Mutating a nanobody against bacterial ribosomal protein uL24

Target, large ribosomal subunit protein uL24: MGLSIKKEDTVVIITGSDAGKKGRVVRVIPKKASAIVENTNMITKHMKPNKQYSQGGRIEKEAPIDLSKLMLVCPRCSKPTRIGNQVLEGGKKTRLCKKCKEVID

Starting nanobody (VHH): QVQLVESGGGLVQAGGSLRLSCAASGIKIIFSEMAWYRQDPGKQRALVARINILDITTYDDSVKGRFTISRDNAKNTVHLQMNSLKPEDTAVYYCNADNFILDREYWGQGTQVTVSS

A model of the two together, with the target as the first chain:
């Protein structure tokens, strides 16, 4: 597994109906190559009543977005960027902003 | 074909105001960091104001509190509101776009601002 978009990153959507929207990554779904991004890709879900949601009804929630549609917004320079790698002493890898050349993590 | 077209320049008395506009075509400014630069004859262009894709703004110290950069993504335009103008603000003002989709920087042709005493 290479270094990529992670939980809590700020990302921008680069294509589709949500293009230009920005948000925080709530979680990454590696098996689907996708992520949940806060307040983006909203869908309406019809929930049946259950113990935790007694009335049921319509709720809005974020649907997964393909990682190929996202770019990281670098927390250092605030520019959308591709993610590079930097090998630290001891062989550990960290993410590098290809725009400003700063370590992201 | 990407094009940035500035407007709103002209002659104004010291203490007055002007509003510059930059209309973009061929790119969407929602995918760009937008900026205004100005240039005196024989000098390099100097940053005046910048607005990034998160709408965070940066201003040169000489214009803070007097100039405001803003963008209208729906109209694909960026603006520079210039208040309390001084003769030293006299320059050619350039619109700049650094588009992260095309990974290219674009410039307008410039608009003259002249502030008389």
């Amino acid at each position: 597994m290479g270094l990529s978009i992670k939980k809590e990153d700020t990302v921008v959507i680069i294509t589709g109906s949500d293009a230009g929207k920005k948000g925080r990554v709530v979680r990454v779904i590696p098996k689907k190559a996708s992520a949940i991004v806060e307040n983006t890709n909203m869908i309406t879900k019809h929930m049946k009543p259950n113990k935790q949601y007694s009335q049921g009804g319509r709720i809005e929630k974020e649907a997964p977005i393909d990682l190929s549609k996202l770019m990281l917004v670098c927390p250092r320079c605030s520019k959308p960027t591709r993610i590079g790698n930097q090998v630290l002493e001891g062989g550990k890898k960290t993410r590098l902003c290809k725009k400003c050349k700063e370590v992201i993590d | 074909q990407v094009q940035l077209v500035e407007s709103g320049g002209g002659l104004v008395q010291a203490g007055g105001s002007l509003r510059l506009s930059c209309a973009a075509s061929g790119i969407k400014i929602i995918f760009s960091e937008m900026a205004w630069y100005r240039q005196d004859p024989g000098k390099q262009r100097a940053l005046v104001a910048r607005i990034n894709i998160l709408d965070i703004t940066t201003y040169d110290d000489s214009v803070k509190g007097r100039f405001t950069i803003s963008r209208d993504n729906a109209k694909n335009t960026v603006h520079l509101q210039m208040n309390s103008l001084k003769p030293e603000d006299t320059a050619v003002y350039y619109c700049n776009a650094d588009n992260f989709i095309l990974d290219r920087e674009y410039w307008g042709q410039g608009t003259q601002v002249t502030v008389s005493s």

The site combined a hydrophobic patch (strand residues V12, M71 and V73, loop residues I14 and P80) with basic side chains, including K22, K79, R82, K98 and K99. The nanobody met the patch with F31 in CDR1, I53 and L54 in CDR2, and F100 and I101 in CDR3. Its E33 and D98 formed salt bridges with target K79, and D103 with target K99. Numbering runs sequentially along each chain, not by an antibody scheme.

All structures and binding outcomes here were computed, not measured. Each variant was made from the baseline, the best design up to that point, and compared with it.

The first variant was I29->V + I30->K in CDR1. I29 had no lasting contact, and I30 only grazed target A19 and G20. When these went into the binder, predicted affinity fell. No reliable bound structure emerged, and such sparse contacts do not explain why.

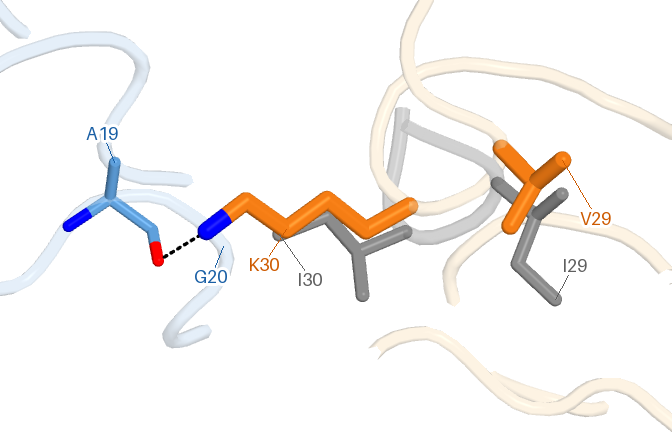
I30->K and I29->V near target A19 and G20, with old side chains gray, new ones orange and target residues blue. Throughout, dashed lines are the polar contacts of just the one model drawn; some don't hold up in repeat predictions, and the text doesn't count them.

Next came L54->I + D103->E. L54 lay against target K22 and V73, and D103 paired with target K99. With these installed, the nanobody was predicted to be an inferior binder, and its placement was uncertain. Both swaps preserved chemical class, so shape may have mattered: isoleucine branches nearer the backbone, and glutamate carries its charge farther out.

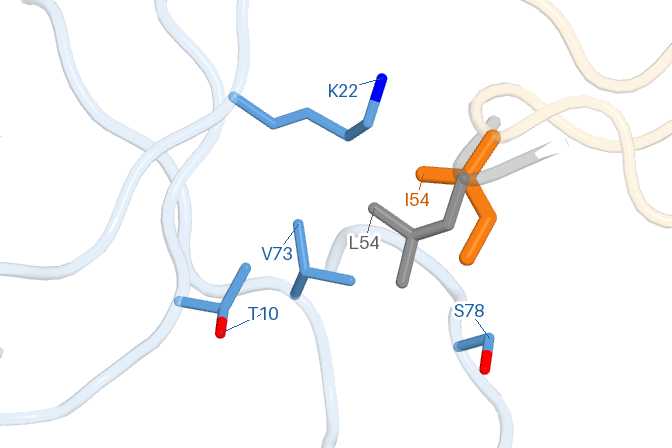
L54->I beside target K22, V73 and S78.

E33->S + I56->R changed the acid paired with target K79 and a CDR2 residue with no regular contact. This was expected to weaken binding, and gave no dependable complex. Removing an acid while adding a base plausibly suited this lysine-rich surface poorly.

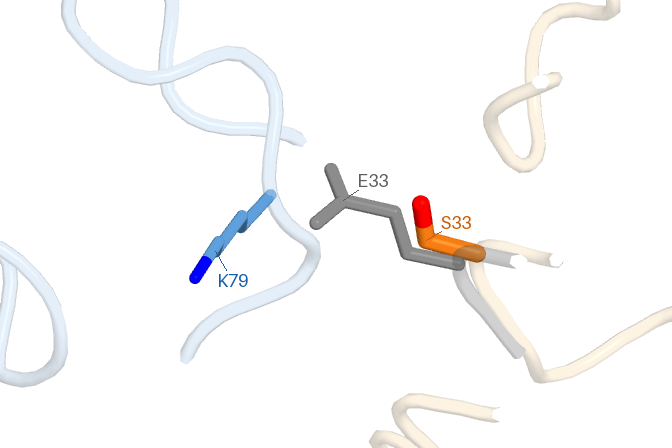
E33->S beside target K79.

L54->I + I101->P altered the contact with target K22 and V73 along with the CDR3 residue resting on target I14. With both in place, predicted binding fell, and the binding mode was unresolved. Isoleucine at 54 had now appeared in two weaker variants, which cast suspicion on it without isolating it.

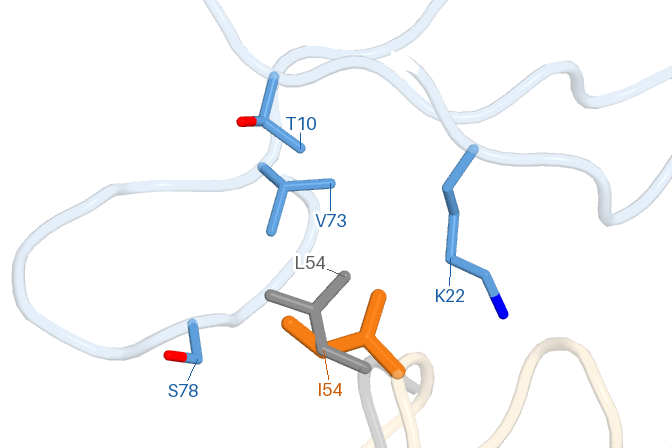
L54->I near target K22 and V73, overlaid on the earlier design's pose.

In F31->Y + N52->R, the original phenylalanine covered target I14, A19 and G20, while N52 in CDR2 brushed target S78. Putting these in lowered predicted affinity and left no trustworthy structure. The hydroxyl may have fitted poorly, or the arginine may have been repelled by nearby target lysines.

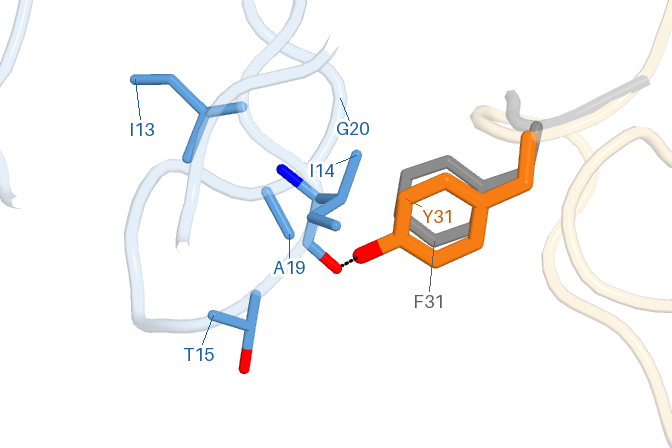
F31->Y among target I14, A19 and G20.

F31->E + D103->G replaced that same ring and the acid paired with target K99. The result was modelled as a poorer binder, with no settled orientation. Charge against a nonpolar patch and the loss of a salt bridge were both plausible costs.

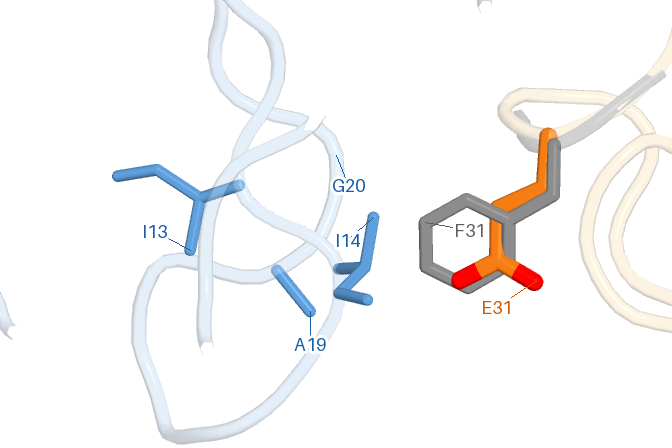
F31->E near target I14, A19 and G20, overlaid on the earlier design's pose.

I101->L + L102->R involved neighbors in CDR3, the first touching target I14 and the second making no consistent contact. These were expected to leave binding about as it was. L101 still met I14 and R102 stayed free of the target, so the interface apparently changed little. The starting design remained the baseline.

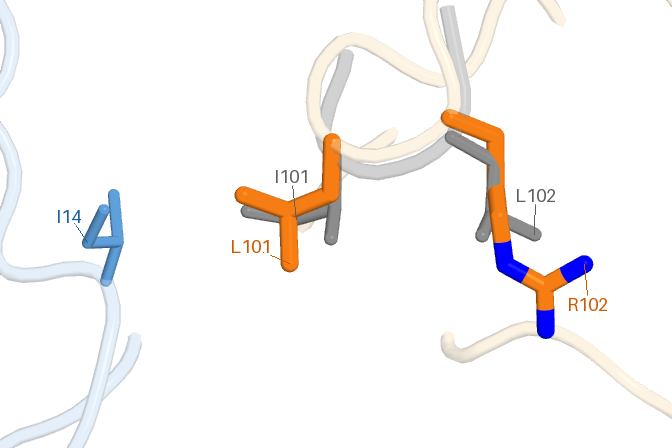
I101->L and L102->R near target I14.

L54->F + D103->W put aromatics in place of the leucine on target K22 and V73 and the aspartate paired with target K99. With them in place, predicted binding rose. F54 kept the leucine's contacts and added target V12, while W103 spread across target M71, T81, R82, K98 and K99. Binder D98 picked up the salt bridge to K99, though I53 lost its hydrogen bond to the backbone link at target K22's position in the interface.

Lysine and arginine have long hydrocarbon stems that can lie against an aromatic face. The tryptophan probably exploited this, burying more surface while another acid handled the charge. Both mutations were carried forward as the new baseline.

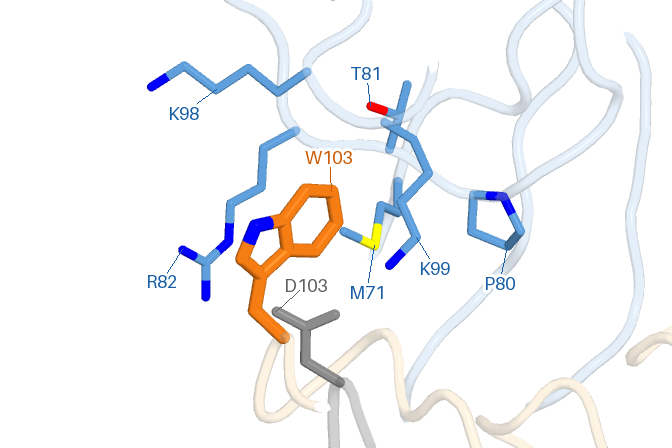
D103->W among target M71, T81, R82, K98 and K99.

F31->V + I53->V shortened two hydrophobic residues, which in this baseline touched target I14 and A19, and target V12 and P80, respectively. When these went in, predicted affinity dropped sharply and no credible complex was found. Valine may have been too short to maintain the packing at either spot.

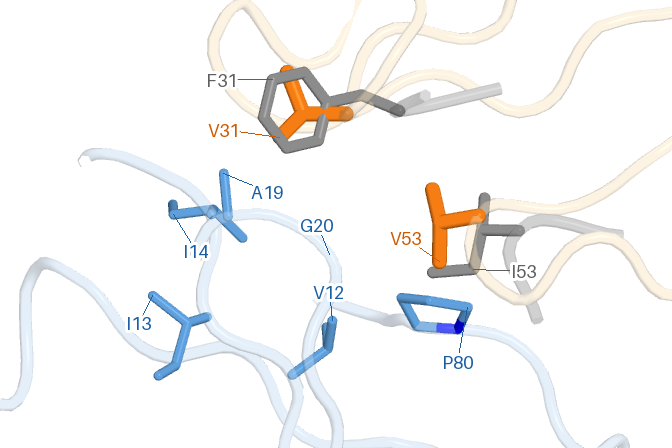
F31->V and I53->V near target V12, I14, A19 and P80.

F31->I + I101->F changed two residues that shared target I14. With these installed, the nanobody was predicted to be a far inferior binder and could not be placed reliably. Both stayed hydrophobic, so moving the ring from one position to the other perhaps spoiled the fit around I14.

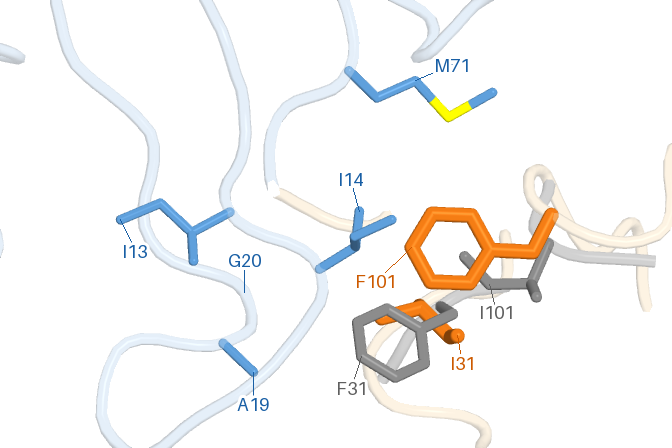
I101->F and F31->I around target I14, A19 and M71, overlaid on the earlier design's pose.

I101->P + W103->D changed a contact with target I14 and exchanged the tryptophan spanning target M71, T81, R82, K98 and K99 for the original acid. This was expected to weaken binding greatly, and the docking was uncertain. Losing that broad contact seemed a likely cause, although the proline's share could not be separated.

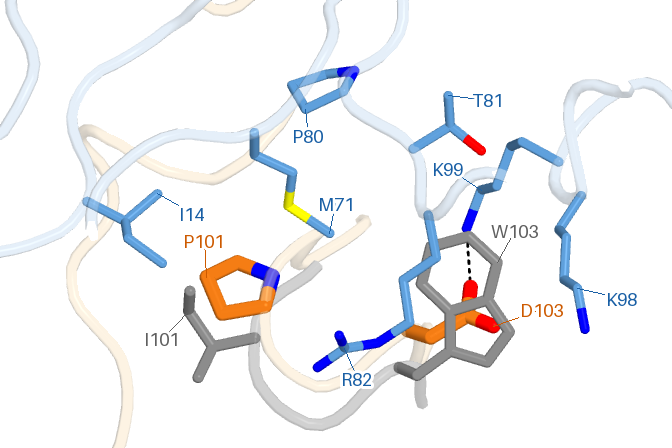
W103->D and I101->P near target I14, M71, R82, K98 and K99.

In I30->V + F100->I, I30 only skimmed target A19, whereas F100 sat on target V12, M71 and P80. With both in place, predicted binding fell steeply, without a well-defined complex. The ring's removal from the middle of the hydrophobic patch was the likelier culprit.

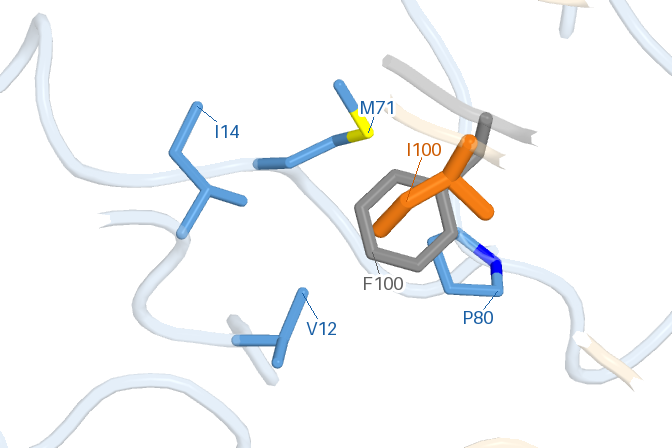
F100->I among target V12, I14, M71 and P80.

D98->E + F100->Y lengthened the acid paired with target K99 and added a hydroxyl to that central ring. Putting these in reduced predicted affinity. E98 bridged to both target K79 and K99, but Y100 lay against target K79 and P80, having left V12 and M71. The extra ion pairing apparently did not make up for the lost hydrophobic contact.

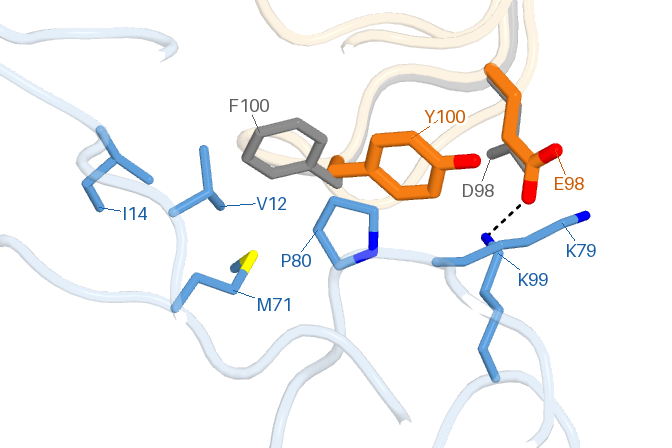
F100->Y and D98->E near target V12, M71, K79, P80 and K99.

F54->Q + I101->V replaced the ring on target V12, K22 and V73 and trimmed the residue on target I14. This was modelled as a weaker binder. V101 still reached I14, but Q54 retained only K22, suggesting that a polar side chain served the two target valines poorly.

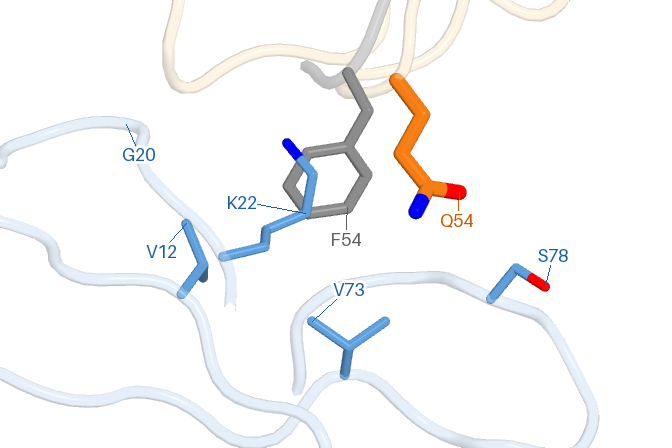
F54->Q beside target V12, K22 and V73.

F54->I + L102->R changed the same ring and a leucine now just brushing target R82. The pair was expected to weaken binding substantially, and yielded no convincing arrangement. Arginine at 102 had been tolerated earlier, pointing toward I54, though repulsion from R82 was possible in this baseline.

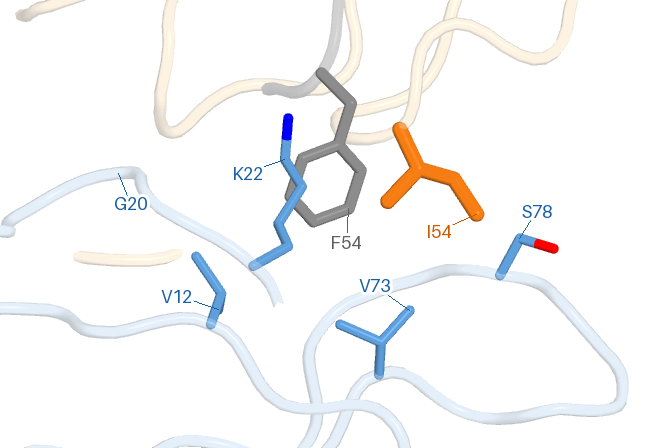
F54->I beside target V12, K22 and V73.

F31->W + F54->L enlarged the ring on target I14 and A19 and restored leucine against target V12, K22 and V73. With these in place, predicted binding fell heavily, and the nanobody's position was unclear. Leucine at 54 had supported a defined complex at the start, so crowding by W31 may have added to the cost of losing F54.

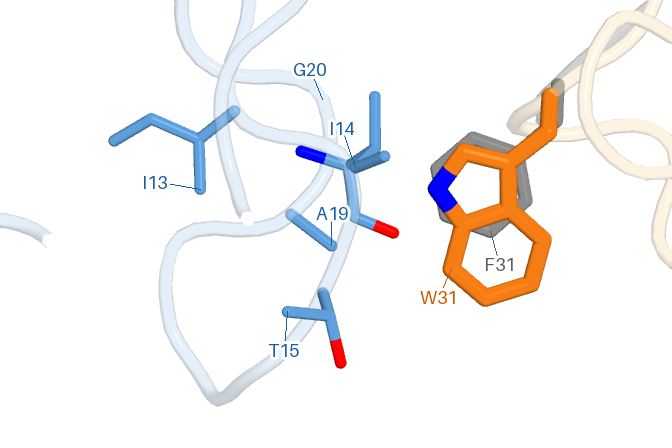
F31->W among target I14, A19 and G20.

N52->S + W103->D paired a residue that now lacked regular contact with the tryptophan covering target M71, T81, R82, K98 and K99. When these went in, predicted affinity dropped a long way. D103 regained its salt bridge to K99, binder I30 settled on target G20, and S52 stayed out of contact. That made the tryptophan's loss the probable cause, and suggested that its packing was worth more than the ion pair.

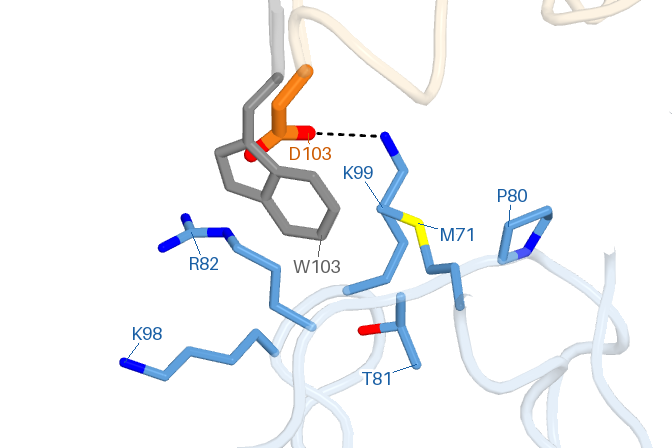
W103->D among target M71, T81, R82, K98 and K99.

F31->L + I101->P changed the ring on target I14 and A19 and the isoleucine also touching I14. With these installed, the nanobody was predicted to be a far superior binder, and it became the baseline. L31 and P101 both met I14. Binder I30 now rested on target G20, and I53 lay against target K22 with their backbone hydrogen bond restored.

The smaller leucine may have let CDR1 and CDR2 sit closer, while proline may have stiffened CDR3. Neither was tested alone. The earlier proline variants also carried I54 or a return to D103, which could account for their weaker predictions.

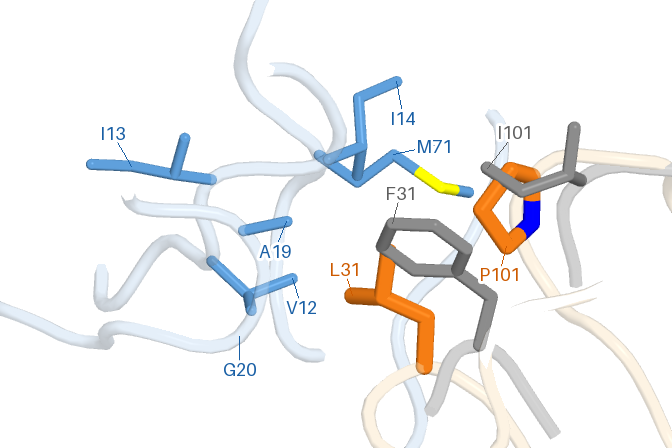
F31->L and I101->P around target I14, A19 and M71.

This variant was the best overall, carrying F31->L + L54->F + I101->P + D103->W. It was predicted to bind far better than the start, with a confidently modelled interface.

Final nanobody: QVQLVESGGGLVQAGGSLRLSCAASGIKIILSEMAWYRQDPGKQRALVARINIFDITTYDDSVKGRFTISRDNAKNTVHLQMNSLKPEDTAVYYCNADNFPLWREYWGQGTQVTVSS

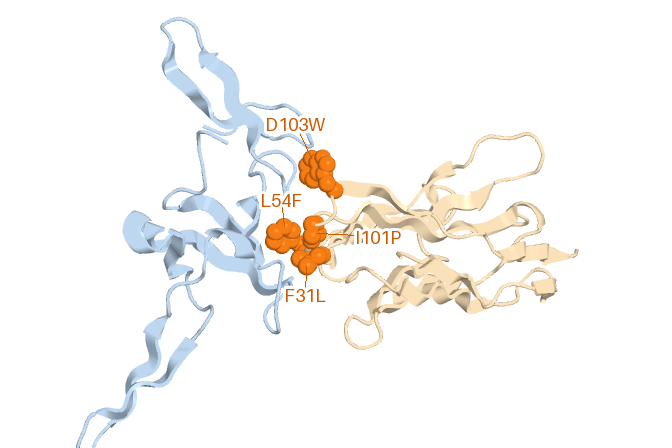
The whole final complex, with the target pale blue, the binder pale orange and side chains that differ from the start as orange spheres.

For this target, the predictions favored aromatics at three binder positions: F54 against target K22, V73 and S78, F100 against target M71, K79, P80 and K99, and W103 across target M71, T81, R82, K98 and K99. Around target I14 they favored compact nonpolar residues, L31 together with P101, with I30 on target G20. Binder I53 supplied packing and a backbone hydrogen bond at target K22, and K28 hydrogen-bonded to the backbone of target G16. Acids at 33 and 98 suited target K79 and K99.

The predictions disfavored variants with isoleucine or glutamine at 54, isoleucine or tyrosine at 100, a return to aspartate at 103, or anything tried at 31 other than leucine or phenylalanine. Adding positive charge never brought a predicted gain. Since mutations always came in pairs, these preferences are best treated as inferences about combinations.